Client: The target is a haloacid dehalogenase domain hydrolase from Halorhabdus, possibly one domain of it: MNLGFDLDGVLLNSAADLAWLDRGLDNALAELDIEPTESNRRKLYPDALADLEAVAAEFDVEPDRLWATRTRHYTESKVTAIQSGELTPFADLDAIDRLTDETLFCVSNSPQDVVESFLETTGYDEGFDVAVGRGQSREALDRLKPDPAMFDPVADALGDGAYVYVGDRDSDREFAARTGMGYVHLDRRERTLAEAVETIKGGTWEQPANASIDLSPSSESR

The starting minibinder is: MIDWYAYLNDDQREQAEAETRRFLALNGADNFSDDEKKEILDNFSFGIAYQYGVAAQVPDYPLARR

Folding the sequences together gives this model.
């Protein structure tokens, strides 16, 4: 069986500290010759960058350069935070060792280099057959979970079979539903990874929505 | 329902509140209800409690039973 895990809030304790994010955004501003004030940093947050063209015009920077600089420093800062131990895995990460007969994969909205750095730093880079994070392009933002696109590299590598995904957010549940995966909800505030592993080993998960009806003849191949 | 903020010491509570203020400042505090602000604080309180080993001492949390 193929078992997938989210990174942030599932394997990595991301909610403990956001100082790495502010450092990354300040470094991006400095490279662009923009003063790293709190006001300017706010303009690099995801909801402000929903209108990248407007922010780029305000900063008098080319939109593609603004995005490339922001995403590079964001990625570098989070990688550094993981490598230094500022961001740490949950202490029960080794609960996945009980799944040694299963194929493991990771899908995260965090950048690809962040996902890879996490697995390398924790020594699980060989334990996961596929690790998928977001790309560095603007177009990658349209493909984030719950969009099914981030499952394509997983399906290409692992092929047909049973899939179960472990996530902590409604977007993770929706991602699993859209990709035909079973789902296990792991809210770390209430449950541990060890408990999620027992649920999976017990053969209990949320079934894919609409598994009985969605392939009607009216939805011919597209 | 675990009230993670209640298990923090004074320094850890200040840290959780500071992270919550940072999050709200960066995302526009007026975009969140009082209940959503409490949820955000609870999420940071948990992350901090876990990082400092507080979660291992909470009776109703599964980690503490191990």
């Amino acid at each position: 069986m193929n078992l997938g895990f989210d990174l942030d809030g599932v394997l990595l304790n991301s909610a403990a500290d956001l100082a790495w994010l502010d450092r990354g955004l300040d470094n991006a501003l400095a490279e662009l010759d923009i003063e790293p004030t709190e006001s300017n940093r706010r303009k690099l947050y995801p909801d402000a960058l929903a209108d990248l063209e407007a922010v780029a015009a305000e900063f008098d920077v080319e939109p593609d350069r603004l995005w490339a600089t922001r995403t590079r420093h964001y990625t570098e800062s989070k990688v550094t935070a993981i490598q230094s131990g500022e961001l740490t895995p949950f202490a029960d990460l080794d609960a996945i060792d009980r799944l040694t007969d299963e194929t493991l994969f990771c899908v995260s909205n965090s950048p690809q280099d962040v996902v890879e750095s996490f697995l390398e730093t924790t020594g699980y880079d060989e334990g996961f057959d596929v690790a998928v994070g977001r790309g560095q392009s603007r177009e990658a933002l349209d493909r984030l979970k719950p969009d099914p696109a981030m499952f394509d590299p997983v399906a290409d590598a692992l092929g047909d079979g049973a899939y179960v995904y472990v996530g902590d957010r409604d977007s993770d549940r929706e991602f699993a539903a859209r990709t035909g995966m079973g789902y296990v909800h792991l809210d770390r505030r209430e449950r541990t990874l060890a408990e999620a592993v027992e649920t999976i080993k017990g053969g209990t998960w949320e079934q894919p929505a609409n598994a009985s009806i969605d392939l009607s003849p009216s939805s011919e191949s597209r | 329902m675990i009230d993670w903020y209640a298990y923090l010491n004074d320094d850890q509570r200040e840290q959780a509140e500071a992270e919550t203020r940072r999050f709200l400042a960066l995302n526009g505090a007026d975009n969140f209800s009082d209940d959503e602000k409490k949820e955000i604080l609870d999420n940071f309180s948990f992350g901090i409690a876990y990082q400092y080993g507080v979660a291992a001492q909470v009776p109703d949390y599964p980690l503490a039973r191990r």

What does the site look like?

Consultant: The binder's first helix lies along target Leu18, Asp22, Arg42 and Tyr45. Its second helix meets target Asn13, Ala15, Ala16, Phe90 and Ala91 and, together with the binder's terminal loops, gathers around target Arg189. All structures and binding outcomes here are computed predictions, not measurements.

Client: What does Y61E do, in the binder's C-terminal loop?

Consultant: It is predicted to be severely damaging. Binder Tyr61 hydrogen-bonds to the backbone of target Arg188 and rests against Arg189 and Glu190. With glutamate, the candidate has no reliable placement on the target, probably because the ring's packing surface is gone. The start remains the working design.

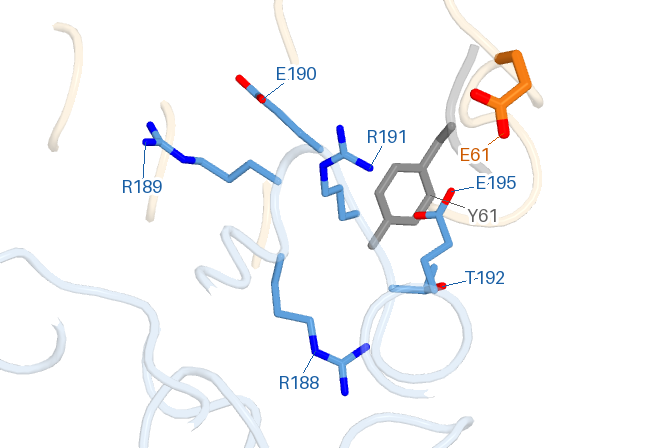
Y61E overlaid on the earlier pose near target Arg188, Arg189 and Glu190, with the old side chain gray, the new one orange and target residues blue. These views use one predicted model apiece and draw its polar contacts as dashes; a bond that most other predictions lack is treated as absent in the text.

Client: And E19N, in the first helix?

Consultant: The modelled interaction gets stronger. Binder Glu19 hydrogen-bonds to the backbone of target Leu18 but sits close to the negative Asp17. Neutral Asn19 lies against Leu18 and presumably relieves that repulsion. Binder Gln51 also gains a hydrogen bond to target Thr88. E19N enters the working design.

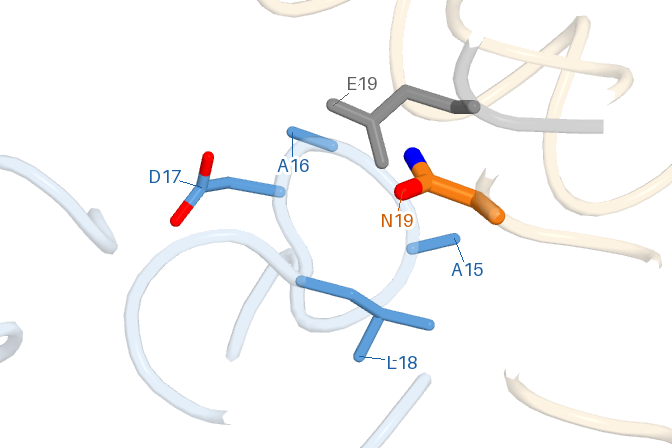
E19N beside target Asp17 and Leu18.

Client: How does Q51K fare in the second helix?

Consultant: It is predicted to be advantageous, and it is kept. Binder Lys51 still touches target Ala16 but gives up glutamine's hydrogen bonds to Thr88 and the Glu86 backbone. Binder Asn19 gains one to the target's Leu18 backbone. A positive charge may suit the nearby target Asp17 and Glu86, although no salt bridge appears.

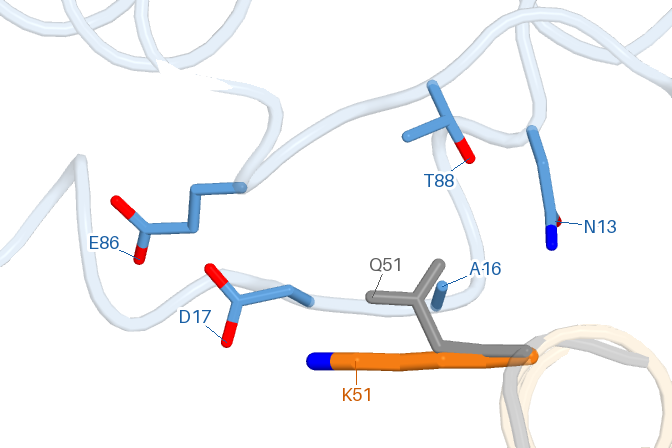
Q51K with target Ala16, Asp17, Glu86 and Thr88.

Client: What about M1L, at the binder's N-terminus?

Consultant: That brings a large predicted loss, so methionine stays. Binder Met1 has no persistent target contact in the working design, yet the leucine candidate cannot be placed with confidence. The contacts do not explain this result.

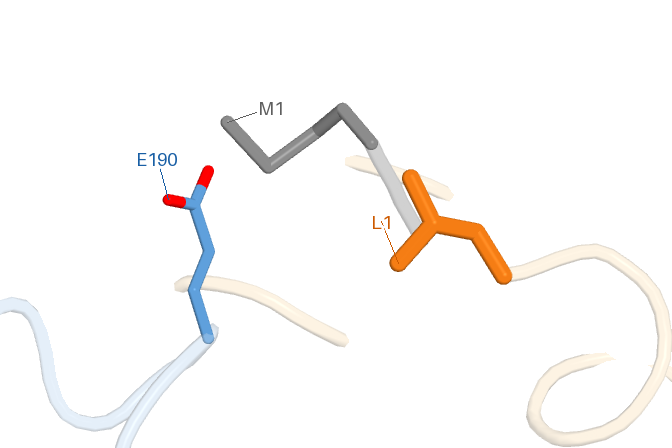
M1L overlaid on the earlier pose near target Glu190.

Client: What happens with F46R, in the second helix?

Consultant: It is predicted to destabilize the complex greatly and is dropped. Binder Phe46 nestles against target Phe90, Arg188 and Arg189, whereas the arginine candidate finds no dependable binding position. It likely loses the aromatic fit while bringing positive charge next to the target's arginines.

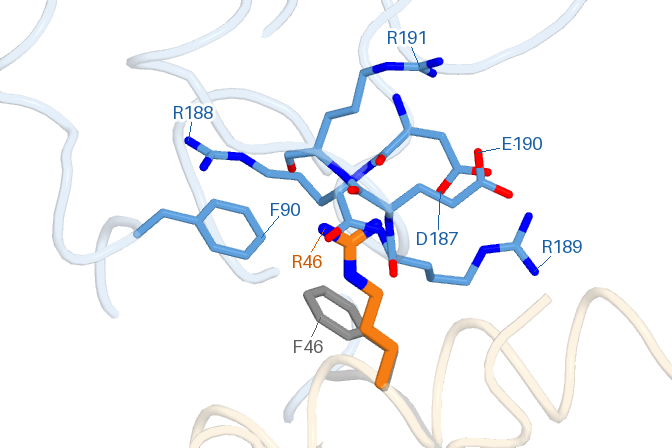
F46R overlaid on the earlier pose among target Phe90, Arg188 and Arg189.

Client: And the paired changes F46W/G47R?

Consultant: Together they are predicted to be highly deleterious, and neither is kept. In the working design, binder Phe46 fills its niche and the Gly47 backbone hydrogen-bonds to target Asn13. The candidate's arrangement on the target is uncertain. Both replacements are larger, so crowding is plausible, but their effects cannot be separated.

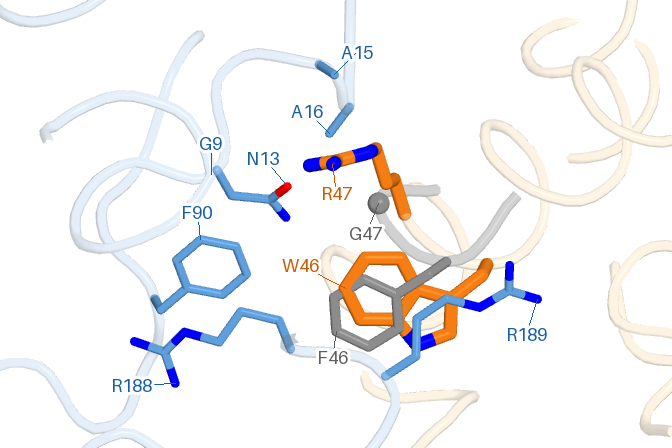
F46W/G47R with target Asn13, Ala15, Phe90 and Arg189.

Client: How does Y61D compare with the working design?

Consultant: The modelled interaction gets much weaker, so tyrosine stays. Binder Asp61 maintains none of the ring's contacts with target Arg188 through Glu190, and binder Pro62 leaves target Thr192 and Glu195. Tyrosine seems to hold this stretch of loop against the target.

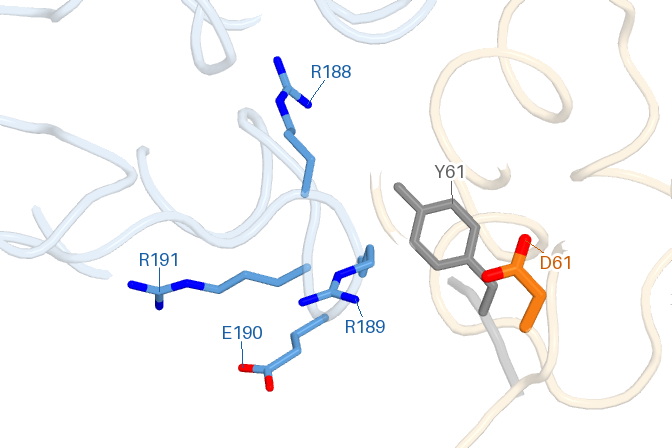
Y61D near target Arg188, Arg189 and Glu190.

Client: What does R22W do in the first helix?

Consultant: It gives a predicted loss and is set aside. Binder Arg22 touches target Leu18 and forms a salt bridge with Asp22, while tryptophan only leans on Asp22. Binder Trp4 gains a hydrogen bond to the target's Arg189 backbone, but binder Asn19 loses its own to Leu18. The missing charge pair is the likely cost.

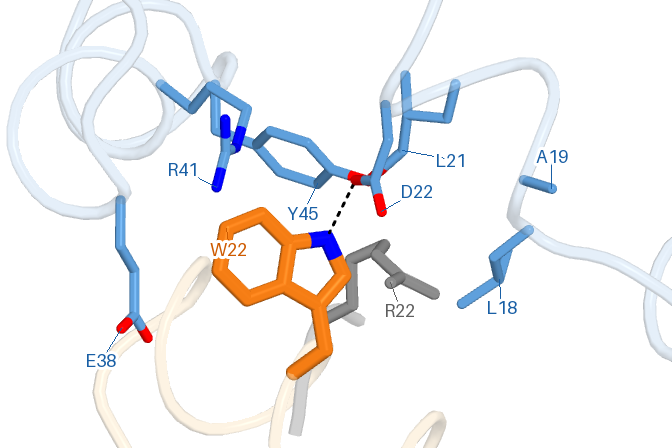
R22W beside target Leu18 and Asp22.

Client: And W4Q, in the N-terminal loop?

Consultant: This change is predicted to be very damaging. Binder Trp4 lies against target Arg189, but glutamine makes no lasting contact. Binder Phe46 also loses target Phe90, binder Tyr61 its hydrogen bond to Arg188, and binder Pro62 its contact with Thr192. The broad indole ring may brace this whole side of the interface, and it stays.

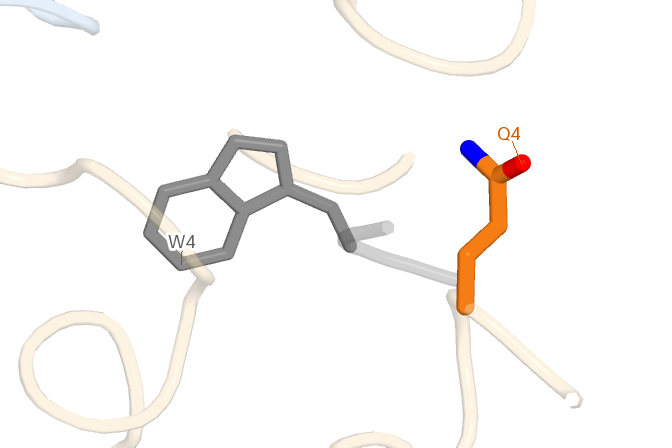
W4Q, with the old binder superimposed on the new pose.

Client: What comes of N19A?

Consultant: It is predicted to destabilize the complex. Binder Asn19 fits against target Leu18 and hydrogen-bonds to its backbone, whereas alanine only grazes it. A methyl group has little reach and no hydrogen-bond donor, which suggests that neutrality is only part of what this position needs. Asn19 remains.

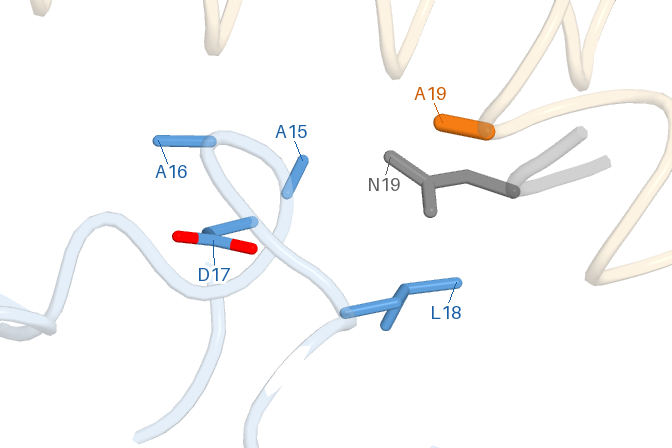
N19A near target Asp17 and Leu18.

Client: How about G47E, in the second helix?

Consultant: The predicted loss is large, and glycine is retained. Binder Glu47 keeps the backbone hydrogen bond to target Asn13 and adds packing and hydrogen bonds at Ala15 and Ala16. Binder Gln15 and Asn43 gain hydrogen bonds too, while Asn19 loses its bond to target Leu18. These contacts alone do not explain the outcome. Burying a charge where the helix approaches so closely may cost more than they return.

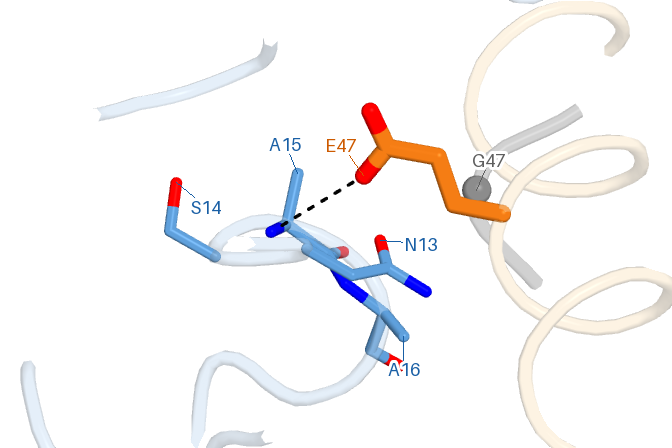
G47E with target Asn13, Ala15 and Ala16.

Client: What about I2Q/I48V, in the N-terminal loop and second helix?

Consultant: The pair is predicted to be beneficial and joins the working design. Binder Ile2 only brushes target Arg189, and Gln2 has no regular partner. Binder Ile48 presses on target Ala16, while the smaller Val48 just skims Ala15 and Ala16. Binder Leu26 newly meets target Leu25, perhaps reflecting a small shift in seating. Neither change can be credited alone.

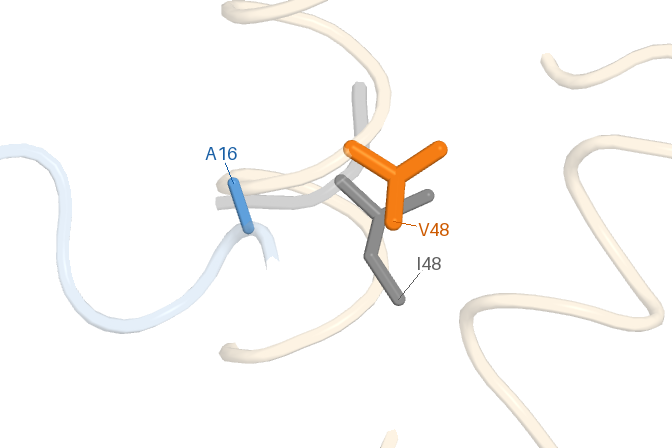
I48V beside target Ala16.

Client: What does Y61N do?

Consultant: It is predicted to be strongly deleterious and is not kept. Binder Asn61 loses tyrosine's hold on target Arg188 through Glu190. Binder Trp4, Leu26 and Pro62 also shed contacts, although Ala25 and Leu63 pick up target Arg42 and Arg191, respectively. Since neutral asparagine fares badly along with both acids, the missing ring is a likelier common cause than charge.

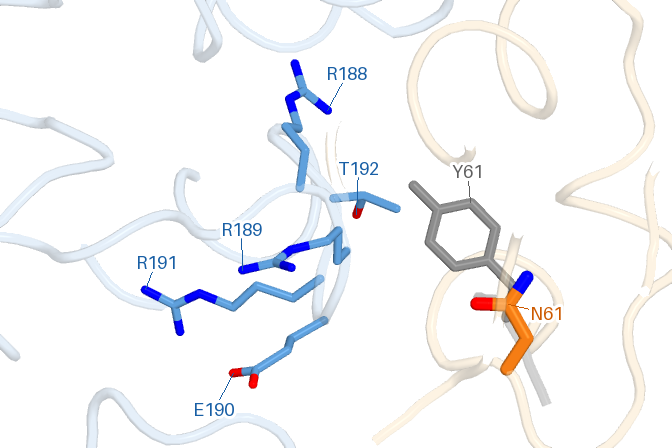
Y61N near target Arg188, Arg189, Glu190 and Arg191.

Client: And N43D, in the second helix?

Consultant: The modelled interaction gets weaker, so asparagine stays. Binder Asn43 lightly touches target Ala15 and Arg189, while aspartate forms a salt bridge with target Arg222. The contacts give no clear reason for the loss, though a bridge to the target's possibly mobile C-terminus may be worth little.

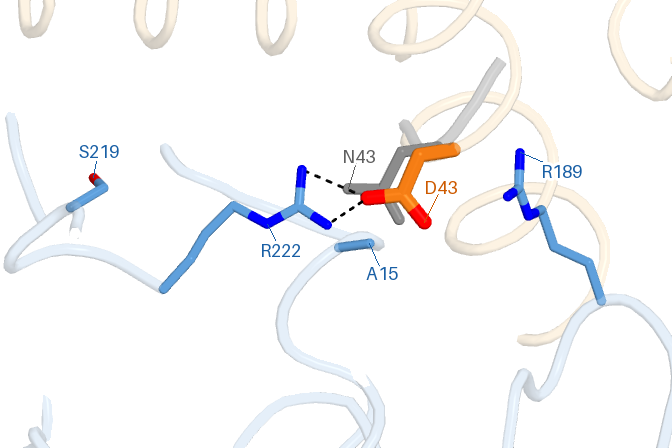
N43D with target Ala15, Arg189 and Arg222.

Client: How does R22Y fare?

Consultant: A large loss is predicted, and arginine is retained. Binder Tyr22 touches target Leu18, Leu21 and Asp22, but offers Asp22 a hydrogen bond in place of the salt bridge. Binder Asn19, Ala25 and Leu26 lose contact with target Asp17, Glu38 and Leu25, respectively. As with tryptophan, a neutral ring seems a poor substitute for the positive charge.

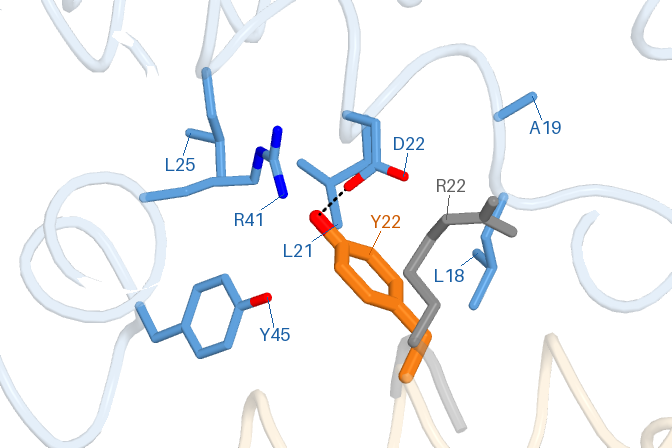
R22Y among target Leu18, Leu21 and Asp22.

Client: Which candidate ranks highest overall?

Consultant: The one carrying I2Q/E19N/I48V/Q51K, with a confidently modelled interface and a large predicted gain over the start. Its sequence is: MQDWYAYLNDDQREQAEANTRRFLALNGADNFSDDEKKEILDNFSFGVAYKYGVAAQVPDYPLARR

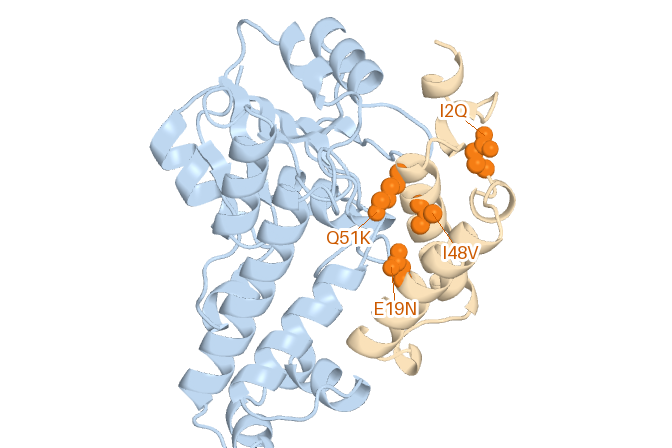
The whole final complex, with the target pale blue, the binder pale orange and the side chains that differ from the start as orange spheres.

Client: So what does this target want from a binder?

Consultant: The predictions favor surrounding target Arg189 with the binder's aromatic Trp4, Phe46 and Tyr61, as every candidate replacing them ranks far lower. Binder Glu39 and Asp42 add salt bridges there, while Leu26, Phe44, Tyr50 and Pro62 supply packing across the site, though no candidate tests these.

Along the target's acidic stretch, the predictions favor positive Arg22 on the binder opposite target Asp22, and a neutral hydrogen-bonding Asn19 beside target Asp17. They also favor the binder's tiny Gly47, its Lys51, and Gln2 with Val48 as a pair.

They argue against acids at binder positions 19, 43 and 47, aromatic rings at 22, short polar side chains at 61 and, for unclear reasons, leucine at 1. Extra contacts alone do not ensure a predicted gain, especially when they bring a charge into a tight spot.